Interviewer: The target is a bacterial helix-turn-helix domain-containing protein: MHELDDRWLSVDEISQYLGVSSDSVYRWIDKHRMPAHKVGRFWKFKKTEVDDWVRGGGASDQANKGGRGA

The starting binder is an antibody Fv: VH: QVQLVQSGAEVKKPGASVKVSCKGSGYSIRFYETHWVRQAPGQRLEWIGEILALNDDIKYNQKFKGRVTLTVDISASTAYMELSSLRSEDTAVYYCARSGKHGELDIWGQGTLVTVSS VL: DVVMTQSPLSLPVTPGEPASISCRSSQSLLTDFGDTVLNWYLQKPGQSPQLLIYGVSNRASGVPDRFSGSGSGTDFTLKISRVEAEDVGVYYCMQVKDDTVTFGQGTKVEIK

Backbone model:
């Protein structure tokens, strides 16, 4: 539906969406350039940006290995 | 178990400084906000500030502007609050607390009594 | 600054009876992003505060279901459906909007 694609998601919501722990999300922000936006004191996410980042291999431990890894 | 353990009680004279430590265990302190809150005798809880080590995001209550410094030593899993130019009105129990992912202060330290007297 | 006002400030109760505590904010706690960050804490005698309710109505882990929170905008309520002796202490509401955190004055619940 349009509303999930168009709204800001919290850490809890994006971690549930991706099926991972909140600690994994924080590590991805820190080490994997996960697209995230600090709004006031809360991290917020756009589902479409995160989807694009996942499709580009950003969640993989191999994402940082010498360029266009697969 | 997730817990916060604070340093012991302090007695200070006006004009001195105090540095309270808050050691977190059972979680990664780098990723969670640490808040500092105080309570003078018979008074409400009063927020001092917060720090997030992940991105060096620090916020202070304007009441303490220029007198408070918040830091985190990630390798020691310890947050610190330093309050300078102490006054008798600063006599209070000082708490650290972790903020969970919904902005809730879900884990609190045991409190540190700071007494400021001549 | 957002001012948080609790009522009543003192609430003597009989065990087994319901209790209700009001918290009002000087401005809406609804953010532009749909969050309302209004939390409730209990500070039992001689103890640190403990989280009861976060995000208006969500019970924290281990909190009995006799505690419930409700409200929106500027008006919020904590209810205890059947007060027990272990529920005595001071109850605080807390807002976390923008760059500030503010607590209400506290409501002292005690057995009469």
């Amino acid at each position: 539906m349009h509303e999930l694609d168009d709204r800001w998601l919290s850490v809890d919501e994006i971690s549930q969406y991706l099926g991972v722990s909140s600690d994994s999300v924080y590590r991805w922000i820190d080490k994997h350039r996960m697209p995230a936006h600090k709004v006031g004191r809360f991290w917020k996410f756009k589902k479409t940006e995160v989807d694009d980042w996942v499709r580009g291999g950003g969640a993989s431990d191999q994402a940082n290995k010498g360029g266009r890894g697969a | 178990q997730v817990q916060l353990v604070q340093s012991g009680a302090e007695v200070k004279k006006p004009g001195a400084s105090v540095k309270v430590s808050c050691k977190g265990s059972g979680y990664s302190i780098r990723f969670y906000e640490t808040h500092w809150v105080r309570q003078a005798p018979g008074q409400r809880l009063e927020w001092i500030g917060e720090i997030l080590a992940l991105n060096d995001d620090i916020k202070y209550n304007q009441k303490f502007k220029g007198r408070v410094t918040l830091t985190v030593d990630i390798s020691a899993s310890t947050a610190y609050m330093e309050l300078s130019s102490l006054r008798s009105e600063d006599t209070a129990v000082y708490y650290c607390a972790r903020s969970g992912k919904h902005g809730e202060l879900d884990i609190w330290g045991q409190g540190t009594l700071v007494t400021v007297s001549s | 600054d957002v001012v948080m006002t609790q009522s009543p400030l003192s609430l003597p109760v009989t065990p087994g009876e319901p209790a209700s505590i009001s918290c009002r904010s000087s401005q809406s706690l609804l953010t532009d992003f749909g969050d309302t960050v209004l939390n409730w804490y209990l500070q039992k005698p001689g103890q640190s505060p403990q989280l009861l309710i976060y995000g208006v109505s969500n019970r924290a882990s281990g909190v009995p279901d006799r505690f419930s929170g409700s409200g929106s905008g500027t008006d919020f309520t904590l209810k205890i459906s059947r007060v027990e002796a272990e529920d005595v202490g001071v109850y605080y509401c807390m807002q976390v909007k923008d760059d500030t955190v503010t607590f209400g004055q506290g409501t002292k619940v005690e057995i009469k």

What does the site look like?

Designer: Helices supply Asp12, Tyr26, Arg27, Asp30 and Lys31, strands supply Lys38, Val39, Phe42, Trp43 and Lys44, and loops add Trp8 and Arg41. Binder residues carry H: for heavy or L: for light, numbered sequentially along each chain; target residues have no prefix. None of these binders has been made or assayed, so structures and outcomes are all predictions.

Interviewer: With H:Tyr32Thr/L:Val37Thr, would the complex be more or less stable?

Designer: About equally stable, by prediction. CDR-H1 loses an aromatic ring and CDR-L1 becomes more polar, but neither version has a reliable pose. The start remains the running best.

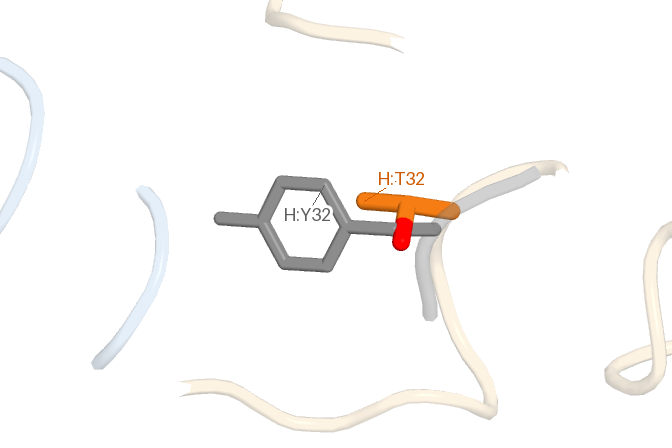
H:Tyr32Thr, with the old binder overlaid on the new pose, has its old side chain gray and its new one orange; target residues, blue in close-ups, are too distant to appear. These views use one predicted model apiece and draw its polar contacts as dashes; the description keeps to bonds found in a majority of the models.

Interviewer: Does L:Val37Ile/L:Thr100Tyr make it a weaker binder?

Designer: Yes, it is predicted to be weaker, and is dropped. Both substitutions add bulk, in CDR-L1 and CDR-L3, but there are no dependable contacts to explain the loss.

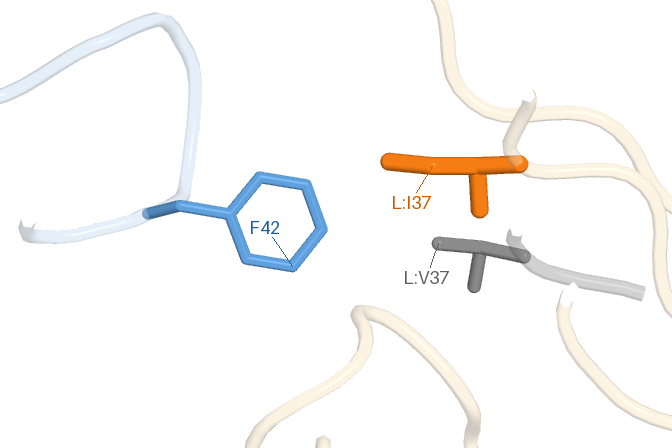
L:Val37Ile is shown with target Phe42.

Interviewer: What do you predict for complex formation with H:Asn55His/H:Gly103Asp?

Designer: It is predicted to be disfavoured. CDR-H2 gains an imidazole, and CDR-H3 trades flexible glycine for an acid. The pose stays uncertain, and neither can be blamed alone.

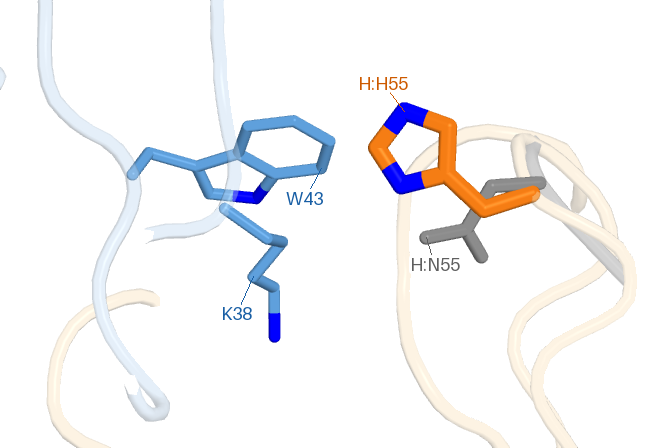
H:Asn55His appears with target Lys38 and Trp43, the old binder overlaid on the new pose.

Interviewer: Would H:Asn55Gln bind any differently from the running best?

Designer: Essentially no differently, as modelled. The same amide sits on a longer side chain, the pose is still unsettled, and the asparagine stays.

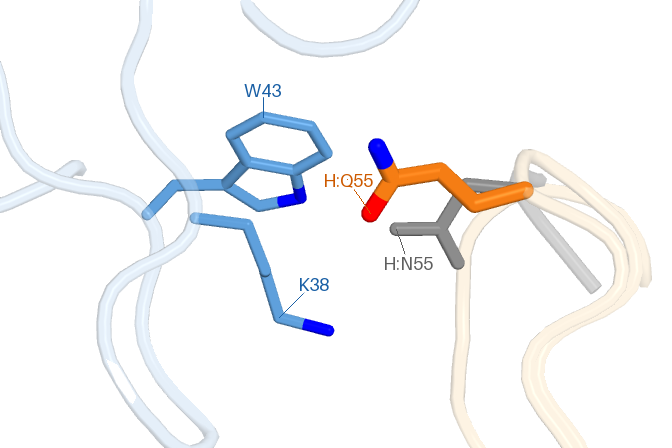
H:Asn55Gln is shown with target Lys38 and Trp43.

Interviewer: Does L:Val96Arg help or hurt?

Designer: It hurts predicted binding. A long, positive side chain may suit this CDR-L3 position poorly, though I have no trustworthy contacts to support that.

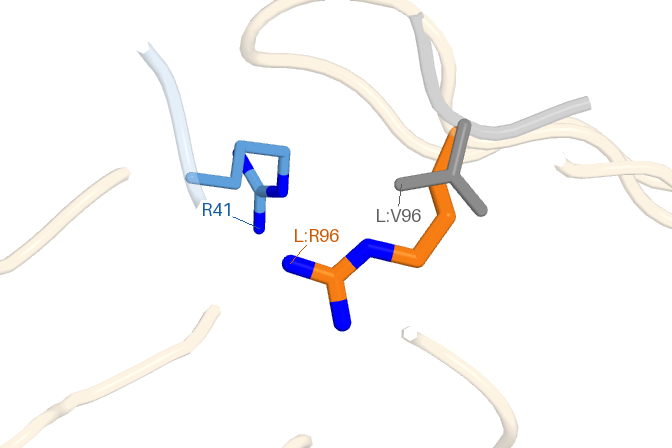
L:Val96Arg appears with target Arg41.

Interviewer: Is the L:Asp99Thr variant a poorer binder?

Designer: No, it is computed to be equivalent. Removing this CDR-L3 charge leaves the pose unresolved, and the substitution is not kept.

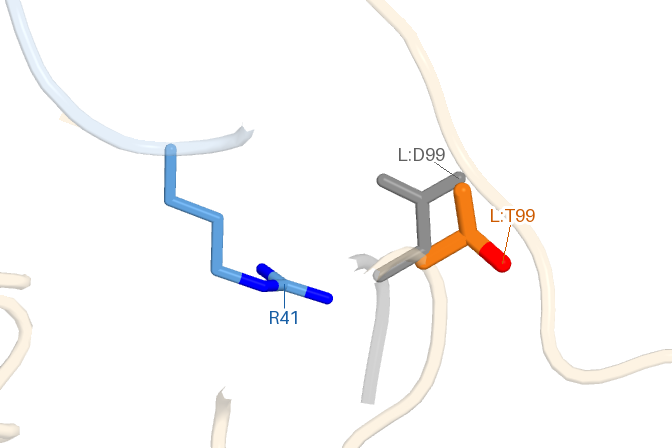
L:Asp99Thr is shown with target Arg41.

Interviewer: Would H:His102Asp/L:Phe33Asp make the complex more or less stable?

Designer: Less stable, in the prediction. Acids replace rings in CDR-H3 and CDR-L1, which may sacrifice packing surface, but neither version is placed firmly enough to tell.

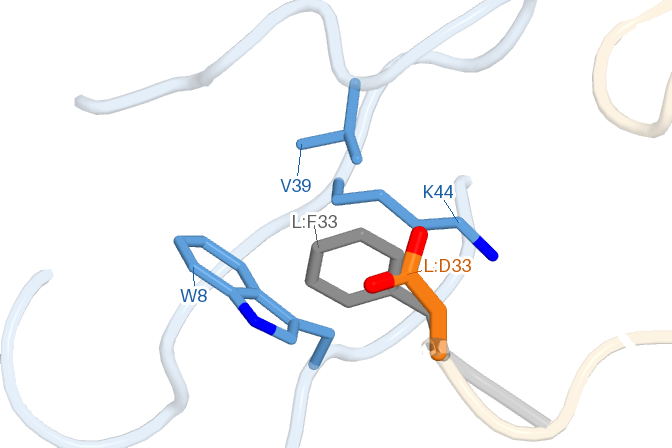
L:Phe33Asp appears with target Trp8, Val39 and Lys44.

Interviewer: Does L:Phe33Tyr/L:Val96Leu weaken binding?

Designer: No, predicted binding is about unchanged. Both are conservative, keeping an aromatic in CDR-L1 and an aliphatic in CDR-L3. No clear pose emerges.

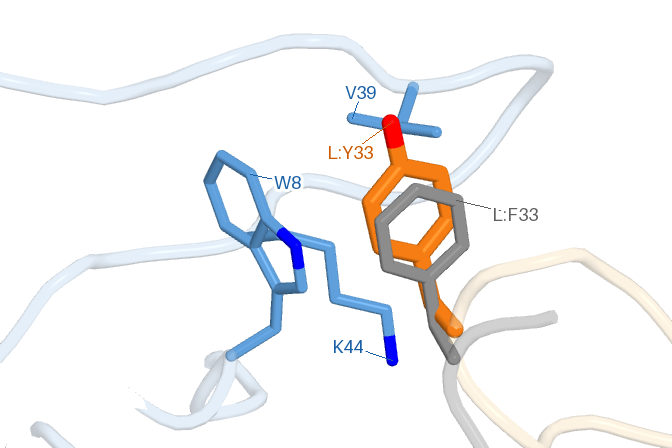
L:Phe33Tyr is shown with target Trp8, Val39 and Lys44.

Interviewer: How should H:Asp57Tyr affect complex formation?

Designer: The prediction disfavours it. A large aromatic replaces a small CDR-H2 acid, with no reliable contacts to show why that matters. The start is still the running best.

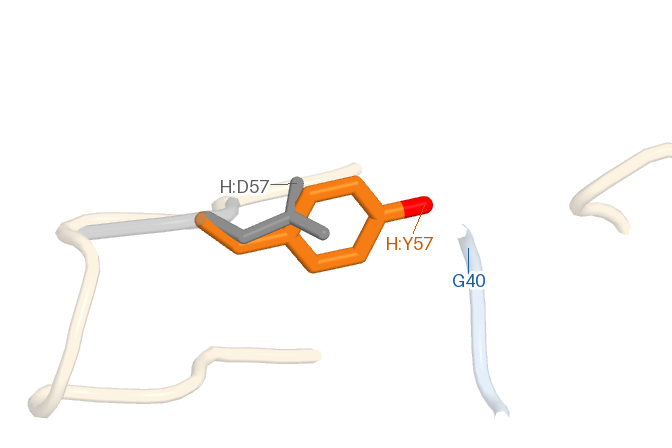
H:Asp57Tyr appears with target Gly40, the old binder overlaid on the new pose.

Interviewer: Would H:Phe31Val bind any differently?

Designer: Yes, far more strongly by prediction, and it becomes the running best. The binder now takes a well-defined pose. In CDR-H1, H:Val31 rests against Tyr26 and Asp30, while its backbone hydrogen-bonds to Trp43. I infer that phenylalanine is too large to let the loop settle there, whereas compact valine offers nonpolar contact and lets the backbone approach.

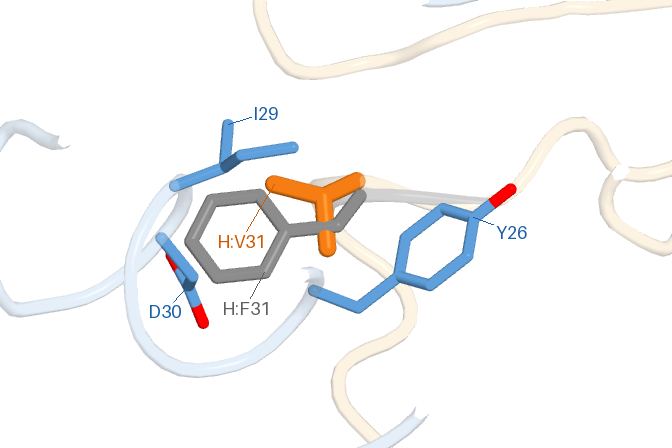
H:Phe31Val appears with target Tyr26, Ile29 and Asp30, the old binder overlaid on the new pose.

Interviewer: Does H:Ser28Tyr/L:Asp98Tyr help or hurt?

Designer: It helps predicted binding, and both are carried forward. In CDR-H1, H:Ser28 hydrogen-bonds to Asp30; the tyrosine instead lies across Arg27, Asp30 and Lys31. In CDR-L3, L:Tyr98 keeps the aspartate's backbone hydrogen bond to Arg41, while L:Val96 stops packing against that arginine. Broader coverage of the helix is a plausible reason for the gain, since a ring can lie against the carbon portions of charged residues, but this step doesn't separate the substitutions.

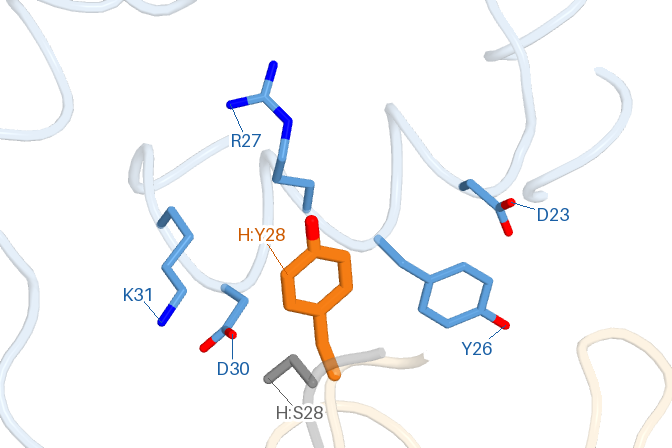
H:Ser28Tyr is shown with target Asp23, Tyr26, Arg27, Asp30 and Lys31.

Interviewer: Is H:Tyr32Trp/H:Glu50Val a poorer binder than the running best?

Designer: Yes, it is predicted to be far poorer, and is discarded. H:Trp32 touches Tyr26 as the tyrosine does. In CDR-H2, H:Val50 still meets Arg41 but cannot make the glutamate's salt bridge. H:Tyr28 also loses its hold on Arg27, Asp30 and Lys31. New salt bridges to Arg41 from H:Glu33 and H:Asp57 apparently don't compensate. The missing charge, a CDR-H1 disturbed by the larger ring, or both could be responsible.

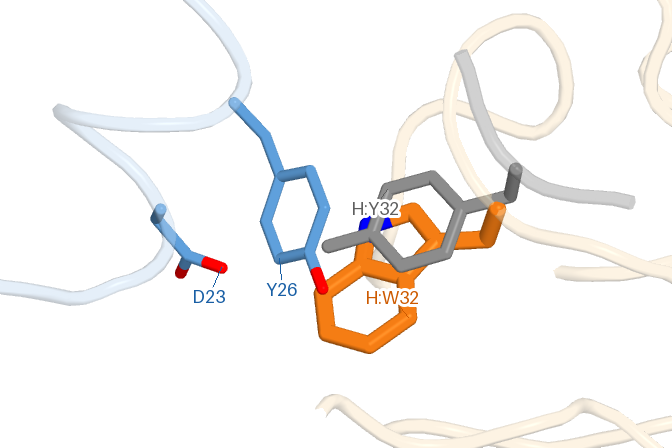
H:Tyr32Trp appears with target Asp23 and Tyr26.

Interviewer: With H:Leu52Trp/L:Phe33Leu, would the complex be more or less stable?

Designer: Far less stable, as computed, so neither is kept. In the running best, H:Leu52 sits against Lys38 and Trp43, and L:Phe33 against Trp8, Val39 and Lys44. The variant has no dependable pose. Tryptophan may crowd the first patch, or leucine may cover too little of the second.

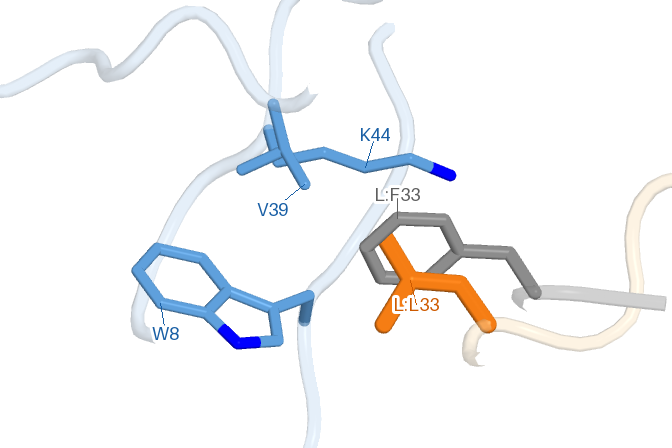
L:Phe33Leu is shown with target Trp8, Val39 and Lys44.

Interviewer: Does H:Ser99Leu/L:Val96Gly make it a weaker binder?

Designer: No, a stronger one by prediction, and it becomes the running best. In CDR-H3, H:Ser99 has no consistent target contact, whereas leucine reaches Arg41. L:Gly96 keeps the valine's backbone hydrogen bond to Arg41, which needs no side chain. H:Glu33 exchanges packing against Arg41 for a salt bridge, H:Tyr28 gains contact with Tyr26, and L:Asp35 with Phe42. Packing is lost between H:Glu50 and Arg41, and between L:Phe33 and Lys44. Adding bulk on one chain while removing it from the other may seat Arg41 better, but the credit belongs to the pair.

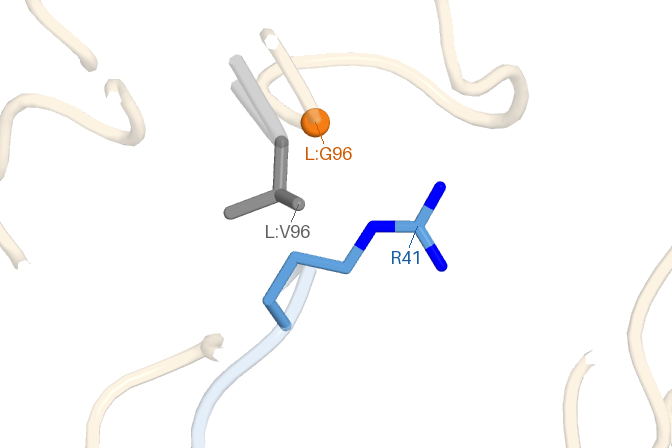
L:Val96Gly appears with target Arg41.

Interviewer: What is the prediction for complex formation with H:Val31Gln/H:Leu52Phe?

Designer: It is predicted to be strongly disfavoured, and the pair is dropped. H:Gln31 keeps contact with Tyr26 and Asp30 and hydrogen-bonds to the latter, but lacks valine's contact with Ile29 and its backbone bond to Trp43. H:Phe52 meets Lys38 and Trp43, as leucine does. H:Tyr28 comes away from Tyr26, Arg27 and Asp30, and H:Arg30 ends up near the like charge of Lys31. As with phenylalanine, a side chain larger than H:Val31 may unseat the loop, though H:Phe52 could contribute.

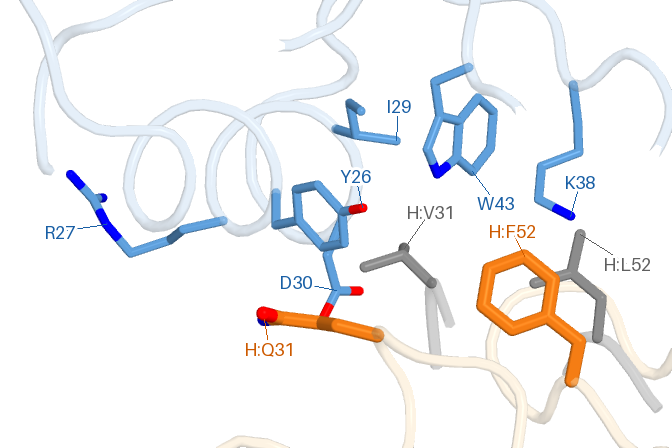
H:Val31Gln/H:Leu52Phe is shown with target Tyr26, Arg27, Ile29, Asp30, Lys38 and Trp43.

Interviewer: Would H:Arg30Lys/H:Leu99Phe bind any differently from the running best?

Designer: Yes, far more weakly as modelled, so the running best stands. H:Lys30 retains the salt bridge to Asp30 but not arginine's hydrogen bond to that residue's backbone. H:Phe99 still contacts Arg41. Although H:Tyr28 and H:Tyr32 gain hydrogen bonds, H:Val31 loses its Ile29 contact and its bond to Trp43. Perhaps arginine's branched tip helps position the loop, or the rigid phenyl ring shifts the fit.

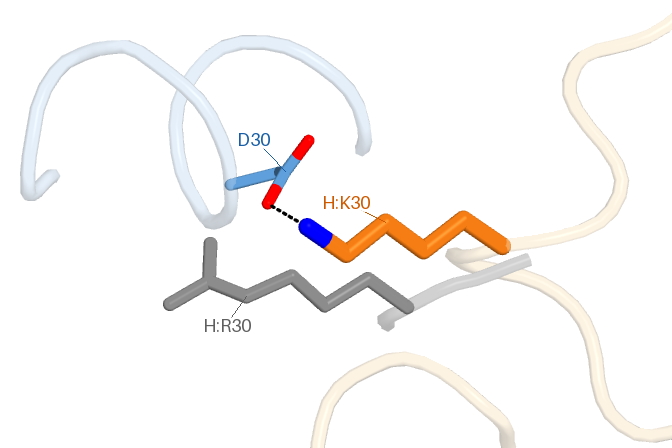
H:Arg30Lys appears with target Asp30.

Interviewer: Does H:Arg30His/H:His102Val help or hurt?

Designer: It hurts predicted binding greatly, and is not kept. H:His30 still touches and hydrogen-bonds to Asp30, but this shorter, mostly neutral residue loses the salt bridge and the bond to the backbone. In CDR-H3, H:His102 hydrogen-bonds to Asp12, whereas valine only grazes Asp12 and Phe42. Each substitution gives up an interaction with a target acid, and either could matter.

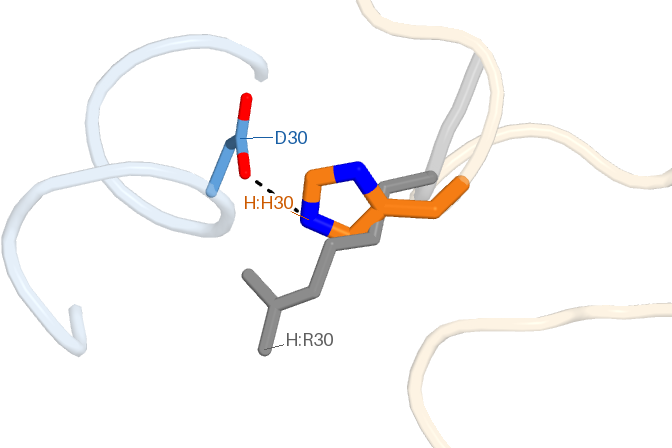
H:Arg30His is shown with target Asp30.

Interviewer: Which design comes out best overall?

Designer: The one carrying H:Ser28Tyr/H:Phe31Val/H:Ser99Leu/L:Val96Gly/L:Asp98Tyr. It has a confidently modelled interface and is predicted to bind far better than the start: VH: QVQLVQSGAEVKKPGASVKVSCKGSGYYIRVYETHWVRQAPGQRLEWIGEILALNDDIKYNQKFKGRVTLTVDISASTAYMELSSLRSEDTAVYYCARLGKHGELDIWGQGTLVTVSS VL: DVVMTQSPLSLPVTPGEPASISCRSSQSLLTDFGDTVLNWYLQKPGQSPQLLIYGVSNRASGVPDRFSGSGSGTDFTLKISRVEAEDVGVYYCMQGKYDTVTFGQGTKVEIK

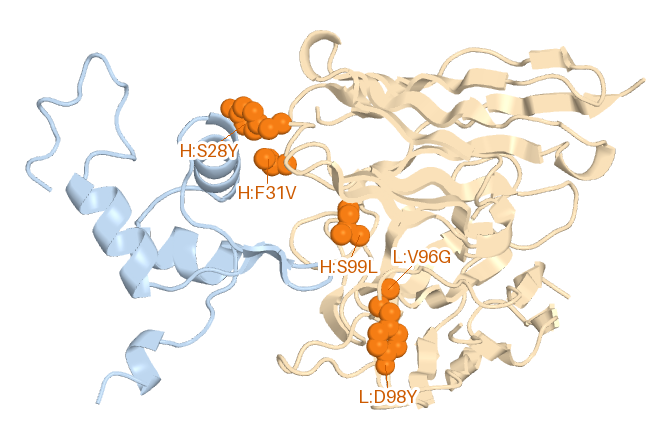
The whole final complex has the target in pale blue and the binder in pale orange, with side chains that differ from the start as orange spheres.

Interviewer: So what does this target want from a binder?

Designer: The predictions favour a CDR-H1 fitted closely to the helix bearing Tyr26 and Asp30. Small, nonpolar H:Val31, with its backbone bonded to Trp43, has the clearest support because it is changed alone. Around it are the aromatics H:Tyr28 and H:Tyr32, and H:Arg30 paired with Asp30.

They also favour enclosing Arg41 with the acids H:Glu33 and H:Glu50, aliphatic H:Leu99, and the backbone of L:Gly96, L:Tyr98 and L:Thr100. Elsewhere, H:Lys101 and H:His102 give Asp12 polar partners, and L:Asp35 pairs with Lys44. Nonpolar H:Leu52 and H:Leu54 cover Trp43, L:Val37 meets Phe42, and aromatic L:Phe33 covers Trp8 and Val39.

The predictions argue against enlarging H:Val31. With less certainty, since these substitutions come in pairs, they discourage bigger aromatics in place of H:Tyr32, H:Leu52 or H:Leu99, and giving up H:Arg30, the charge of H:Glu50, the hydrogen bond of H:His102 or the ring of L:Phe33.